Minibinder swaps against a Pseudobdellovibrionaceae protein

The target was the organic solvent tolerance-like N-terminal domain-containing protein from Pseudobdellovibrionaceae bacterium.

Target sequence: MIKIISAISTLVFATSAFAGNRAIELSVDLSLNGKHIMSPTILMKDGEKTTVTSGHGADRTYMEVIATEKTLNNKKAVHMNFVVGTFTASGRKTVLASSTLITRDNNRGEIQTTEKDGETVVISAKPTMK

Starting minibinder: MKVTIEVDKEKRELVATFDDGRSVKATGKNLRPYPPSGTTLRFDGDDTVAEFNLPEEVAKALKKAIKEFEQ

In silico complex, binder last:
């Protein structure tokens, strides 16, 4: 009696060979505690992390954003992950808000968070796929 | 902890306000809240999704309030 034992390696090849990274333009308005902080227009690659800093010295505010293409209800959308914070006197980053916004291409969305101490972060963003 | 969920269809706003002073808000068409998955709260609508990370006790209170709101 001959027993043949073969190891079967199933190669699952999922190919979505899409064209390279598309550019995403973000028009962002950031406010802290009712005060306008910055209104950058950011041109970035799909999946790229961009940091924008506003202010001087100990009163600096930073905003990090990662934008990626997404589909929402079968339409083009942009997934935006935001981290907003400030710096201590020693130059350490602190985080005030970490939030995600997904909105359709050319659609302005807004998110707001308020913490126990009343610290309020408002992010308004309009993405445009390029 | 008590949570108030407010919808303003004219302004296209959804707000969750906690009695400890915290709140979260998003704008979007037909936004609805979903019970948090872990500590992440999701507002989901036709043209917008917003996600917020919350402390565990806040997320639990919100999960309870959203279930009552949806009934």
């Amino acid at each position: 009696m001959i027993k043949i034992i073969s190891a079967i390696s199933t190669l699952v090849f999922a190919t979505s060979a899409f064209a390279g990274n598309r550019a995403i333009e973000l028009s962002v308005d950031l406010s802290l505690n009712g005060k306008h902080i910055m209104s950058p227009t950011i041109l970035m690659k799909d999946g790229e992390k961009t940091t924008v800093t506003s202010g001087h010295g100990a009163d600096r505010t930073y905003m990090e954003v990662i934008a990626t293409e997404k589909t929402l209800n079968n339409k083009k959308a942009v997934h935006m992950n935001f981290v907003v914070g400030t710096f201590t006197a020693s130059g350490r980053k602190t985080v005030l808000a970490s939030s995600t916004l997904i909105t359709r291409d050319n659609n302005r969305g807004e998110i707001q968070t308020t913490e126990k101490d009343g610290e309020t972060v408002v992010i308004s963003a309009k993405p445009t796929m390029k | 902890m008590k949570v108030t969920i407010e919808v303003d269809k004219e302004k296209r706003e959804l707000v969750a306000t906690f009695d400890d002073g915290r709140s979260v808000k998003a704008t979007g068409k037909n936004l609805r809240p979903y019970p948090p998955s872990g500590t992440t709260l999701r507002f989901d609508g036709d043209d917008t999704v917003a996600e917020f990370n919350l402390p565990e006790e806040v997320a639990k209170a919100l999960k309870k309030a959203i279930k009552e709101f949806e009934q």

All structures and outcomes here were computed predictions, and none came from a measurement of binding.

In trial 1, Thr39Asn performed on a par in silico with the starting design, which remained the baseline. Neither side chain at this binder loop position kept in contact with the target, which probably explained why one small polar residue could replace another.

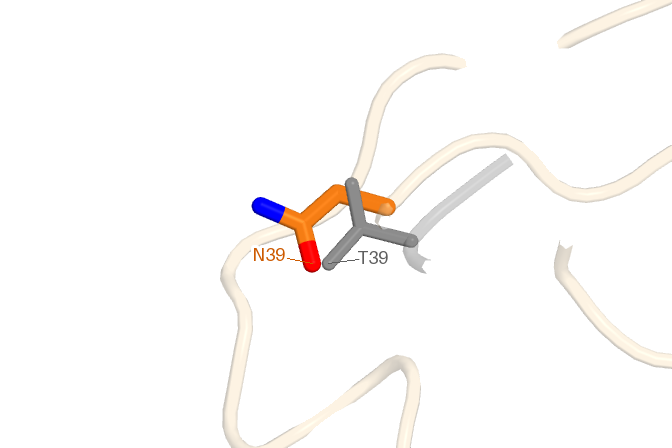
Thr39Asn, with the old side chain gray and the new one orange; target residues, blue in close-ups, are too distant to appear here. In every panel, a dashed line is a polar contact in that particular model; the text counts only contacts that most of the models share.

Trial 2, Asp47Asn, underperformed the baseline. The binder loop residue still rested against target Arg104 and hydrogen-bonded to its backbone, but lost a backbone hydrogen bond to target Thr103. Asparagine resembles aspartate without the charge, so a negative side chain may have been useful beside the arginine.

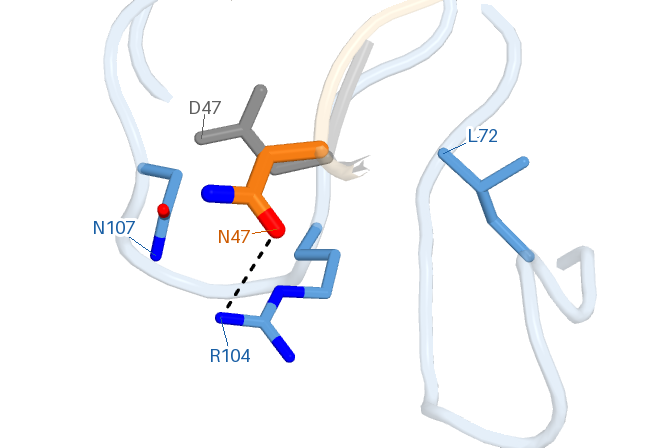
Asp47Asn with target Leu72, Arg104 and Asn107.

Ala50Asn, in trial 3, underperformed by a wide margin. On binder strand 6, alanine had only grazed target Thr100 and Ile111, whereas asparagine pressed against Ile111. Binder Asp47 also gained a salt bridge to target Arg104, and binder Thr48 settled against target Thr103. These added contacts did not explain the loss, though a polar amide may have been poorly suited to a hydrophobic neighbor.

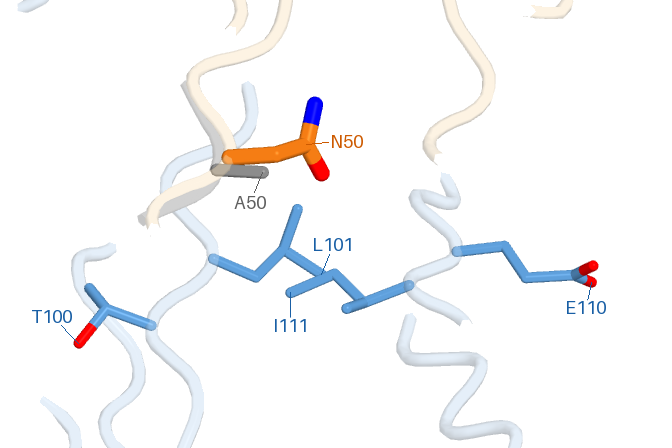
Ala50Asn with target Thr100, Leu101, Glu110 and Ile111.

Trial 4 combined Asp47His + Thr48Ile + Phe52Tyr + Asn53Ser and greatly underperformed. The variant could not be placed reliably on the target. In the baseline, binder Asp47 had lain against target Arg104 and binder Phe52 against target Ile111 and Thr113, while the other two positions made only glancing contact. No single swap could be blamed.

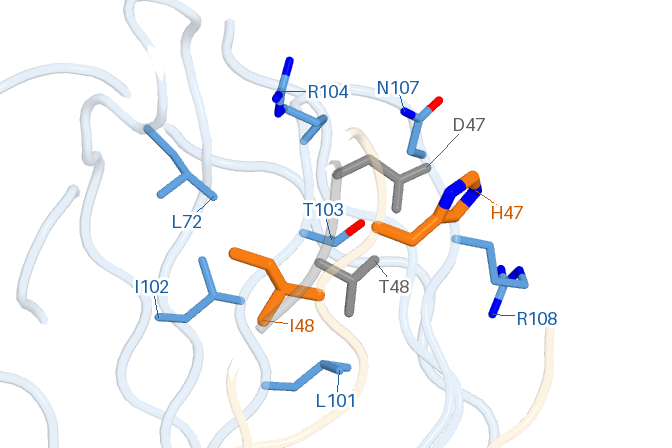
Asp47His + Thr48Ile with nearby target residues, including Ile102, Thr103 and Arg104.

With Asp20Gln + Ser23Asp + Lys25Glu + Asp46Gln, trial 5 underperformed heavily and gave no dependable binding mode. On binder strand 3, Ser23 and Lys25 had paired with the backbone of target Thr114 and Gln112. Binder loop residues Asp20 and Asp46 had contacted target Lys116 and target Asn73 and Arg104, respectively. Added negative charge may have been unfavorable along a target strand carrying Glu110 and Glu115.

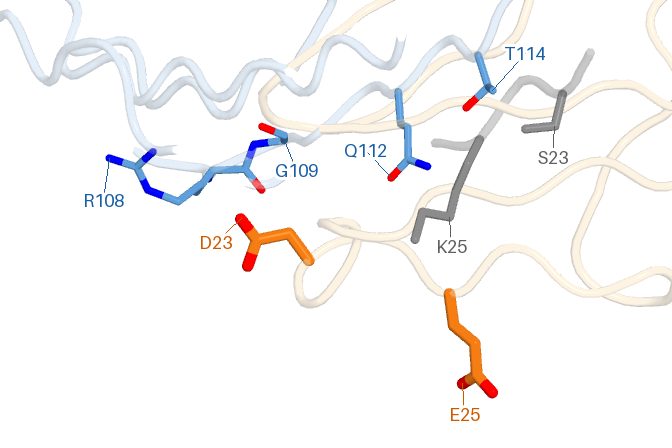
Ser23Asp + Lys25Glu laid onto the baseline pose, with target Arg108, Gly109, Gln112 and Thr114.

Trial 6, Thr27Ile + Val49Ile + Lys63Glu + Ile66Val, outperformed the baseline in silico, and all four swaps were carried forward. Binder Ile27, on strand 3, kept the backbone pairing and packing with target Glu110 but gave up threonine's side-chain hydrogen bond. Binder Ile49, on strand 6, met the hydrophobic target residues Leu72 and Ile102 as valine had. The two helix positions had no lasting contact with the target, and the source of the gain was unclear.

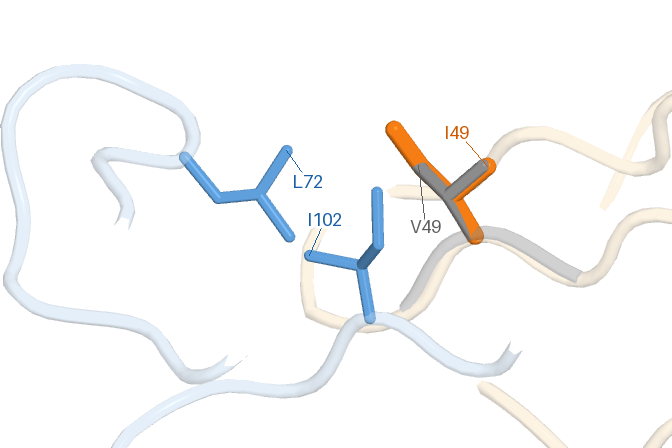
Val49Ile with target Leu72 and Ile102.

In trial 7, Ser23Asp + Lys25Met + Ala26Ile + Ile49Val substantially underperformed the new baseline, leaving the binder's placement uncertain. Three swaps fell on binder strand 3, which had run alongside target residues Glu110 to Thr114. Ser23Asp was shared with trial 5, and aspartate generally suits strands poorly, but it was not tested alone.

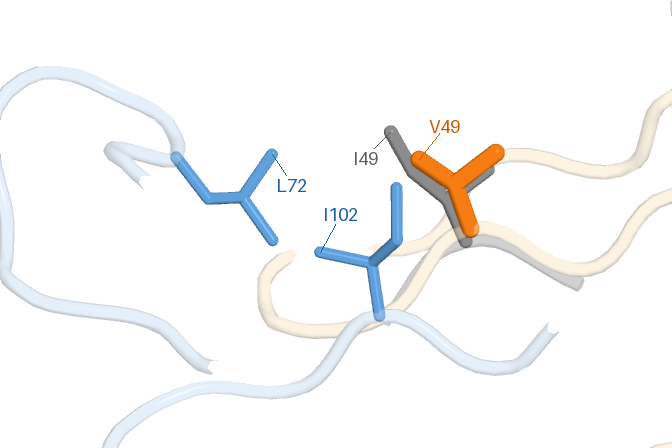
Ile49Val laid onto the baseline pose, with target Leu72 and Ile102.

Lys25Met + Ile49Thr + Glu51Tyr + Phe52Arg underperformed sharply in trial 8, and no trustworthy complex emerged. Binder Ile49 and Phe52 had covered a largely hydrophobic surface formed by target Leu72, Ile102, Ile111 and Thr113. Polar and charged replacements plausibly matched it badly, although the other swaps could have contributed.

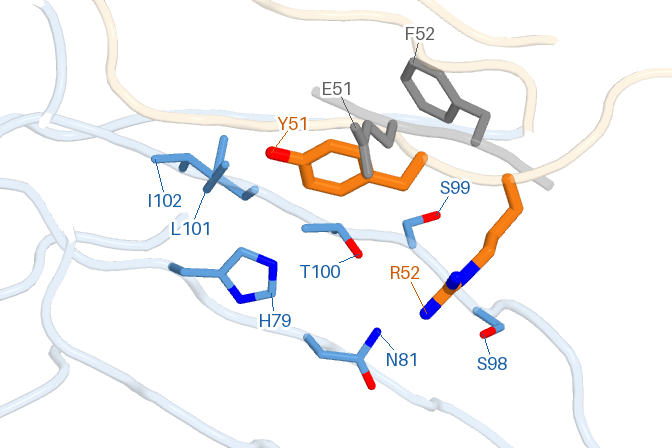
Glu51Tyr + Phe52Arg laid onto the baseline pose, with target residues including Ser98, Thr100 and Ile102.

Trial 9, Asp46Glu, came out level with the baseline and was not kept. The binder loop hydrogen-bonded to target Asn73 through its backbone in both versions, so the length of the acidic side chain seemed to matter little.

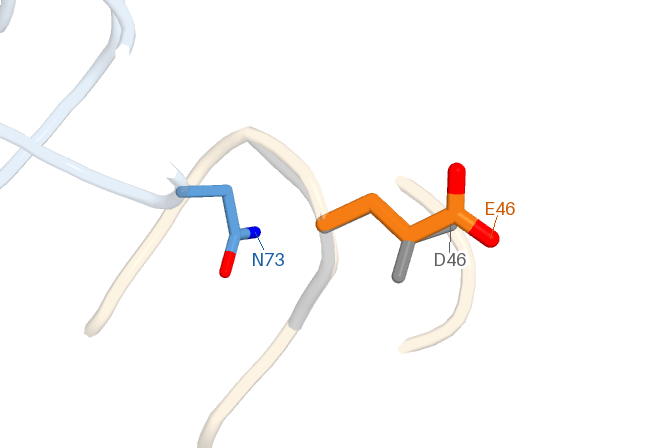
Asp46Glu with target Asn73.

Glu51Asp made no appreciable difference in trial 10, and the baseline stood. This residue on binder strand 6 kept its main-chain hydrogen bond with target Thr100, which a shorter side chain need not disturb.

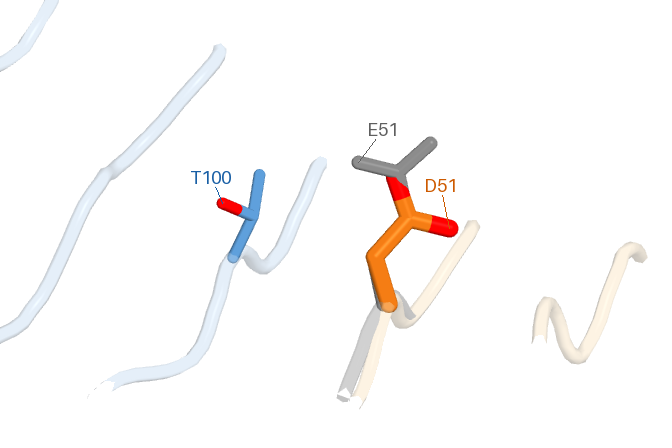
Glu51Asp with target Thr100.

Trial 11 introduced Gly21Arg + Gly45Asn + Asp47Leu + Ile49Tyr and underperformed by a large margin, without a reliable docking position. Both binder glycines had only brushed the target, but may have allowed backbone shapes that other residues resist. Tyrosine might also have crowded target Leu72 and Ile102. The trial could not separate these possibilities.

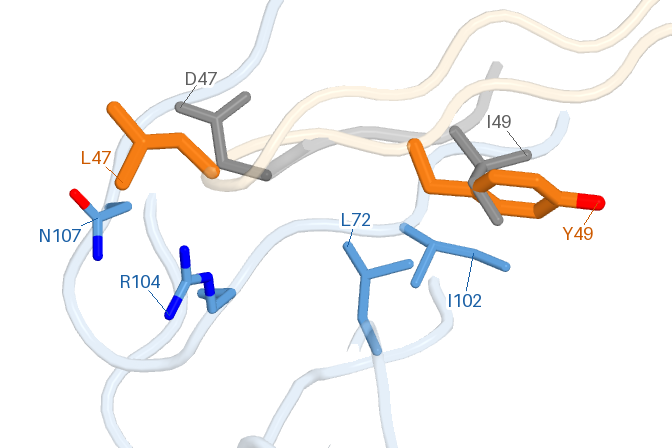
Asp47Leu + Ile49Tyr with target Leu72, Ile102, Arg104 and Asn107.

In trial 12, Asp20Met + Val24Asn + Ile27Arg + Glu51Thr greatly underperformed, and the model was too uncertain to show new contacts. Binder Ile27 and Glu51 had paired with the backbone of target Glu110 and Thr100, while binder Asp20 and Val24 had touched the target lightly. Both pairing strands changed at once, so the cause remained unresolved.

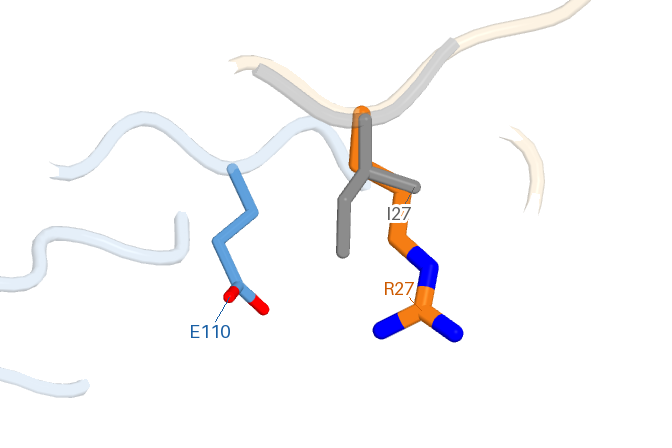
Ile27Arg with target Glu110.

Arg22Val, in trial 13, underperformed severely in silico. On binder strand 3, arginine had lain against target Glu115 and Lys116 and formed a salt bridge with the glutamate. Valine kept only the lysine contact. The salt bridge and longer reach apparently outweighed any repulsion between arginine and that lysine.

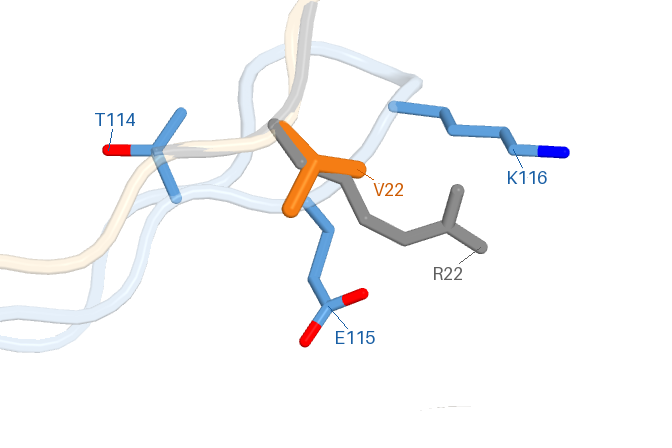
Arg22Val with target Thr114, Glu115 and Lys116.

Trial 14, Ile49Val, roughly matched the baseline, which kept its isoleucine. Both residues sat against target Leu72 and Ile102 and paired with the latter's backbone. This suggested that binder position 49 alone accounted for neither the gain in trial 6 nor the loss in trial 7.

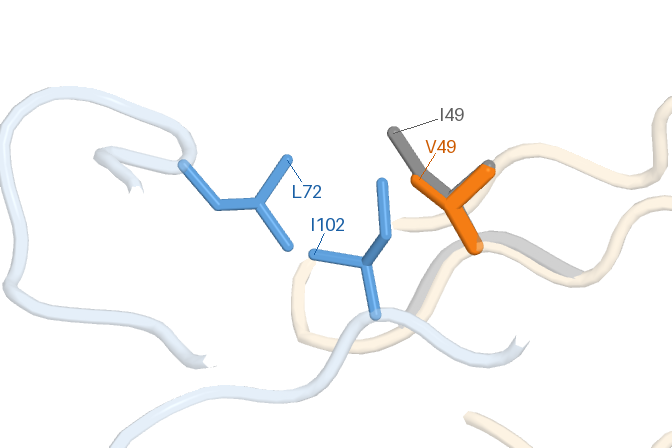
Ile49Val with target Leu72 and Ile102.

In trial 15, Pro35Leu outperformed the baseline in silico and was carried forward. Neither residue in this binder loop made persistent contact with the target, but Glu57 on the binder helix gained a salt bridge to target Lys116. Removing proline's backbone constraint may have let the fold adjust, which would make the benefit indirect.

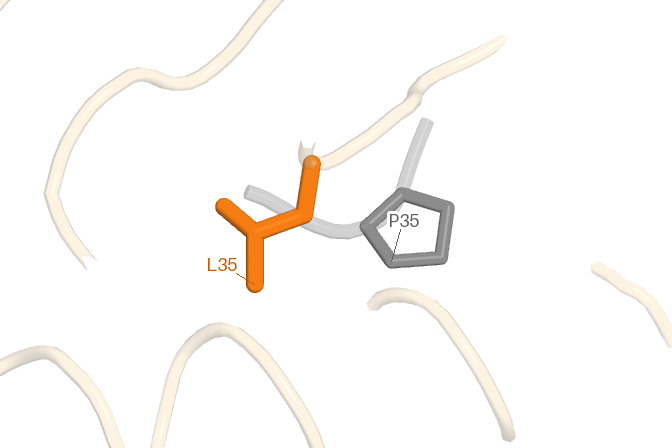
Pro35Leu, with no target residue near enough to be drawn.

Trial 16, Asp47Leu, underperformed the updated baseline. Leucine preserved the backbone hydrogen bonds to target Thr103 and Arg104 and the packing against target Arg104 and Asn107. Binder Thr48 even added hydrogen bonds to target Thr103 and Asn107. As with asparagine in trial 2, losing the negative charge near the target arginine was a plausible cause, although the baseline showed no salt bridge there.

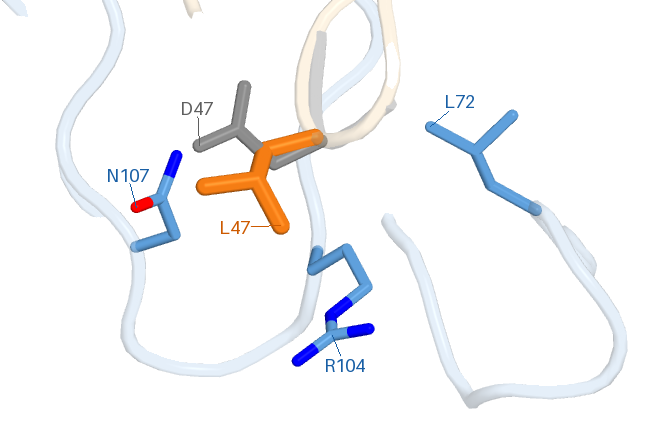
Asp47Leu with target Leu72, Arg104 and Asn107.

The best design came from trial 15. It carried Thr27Ile + Pro35Leu + Val49Ile + Lys63Glu + Ile66Val and far outperformed the starting design in silico, with a confidently predicted interface.

Final sequence: MKVTIEVDKEKRELVATFDDGRSVKAIGKNLRPYLPSGTTLRFDGDDTIAEFNLPEEVAKALEKAVKEFEQ

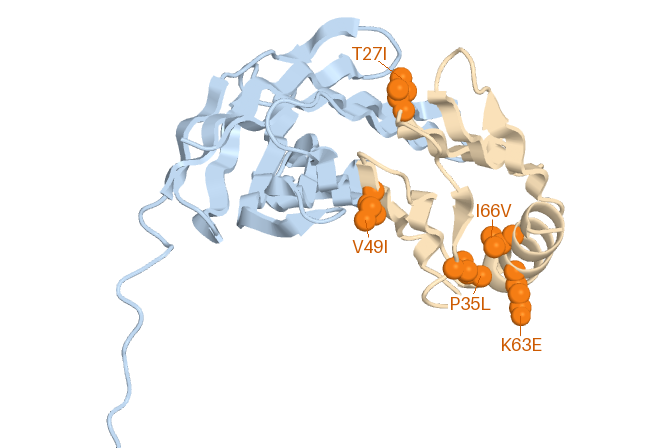
The final complex, with the target pale blue, the binder pale orange and side chains that differ from the start as orange spheres.

The predictions favored a binder that paired two strands with the target's backbone. Binder positions 23, 25 and 27 ran along target Thr114, Gln112 and Glu110, while binder positions 49 and 51, with loop position 47, met target Ile102, Thr100 and Arg104. The clearest side-chain preferences were arginine at binder position 22 opposite target Glu115, aspartate at 47 beside target Arg104, and alanine over asparagine at 50. Either valine or isoleucine at 49 suited target Leu72 and Ile102, and either acidic residue served at 46 and 51. Binder Phe52 covered target Ile111 and Thr113, though it was never changed alone. Away from the interface, leucine was favored over proline at 35.

The predictions argued against giving up the salt bridge at binder position 22 or neutralizing position 47. Less certainly, because the evidence came from combined swaps, they also disfavored acidic residues on strand 3, polar or bulky aromatic residues at 49, and replacing the phenylalanine at 52.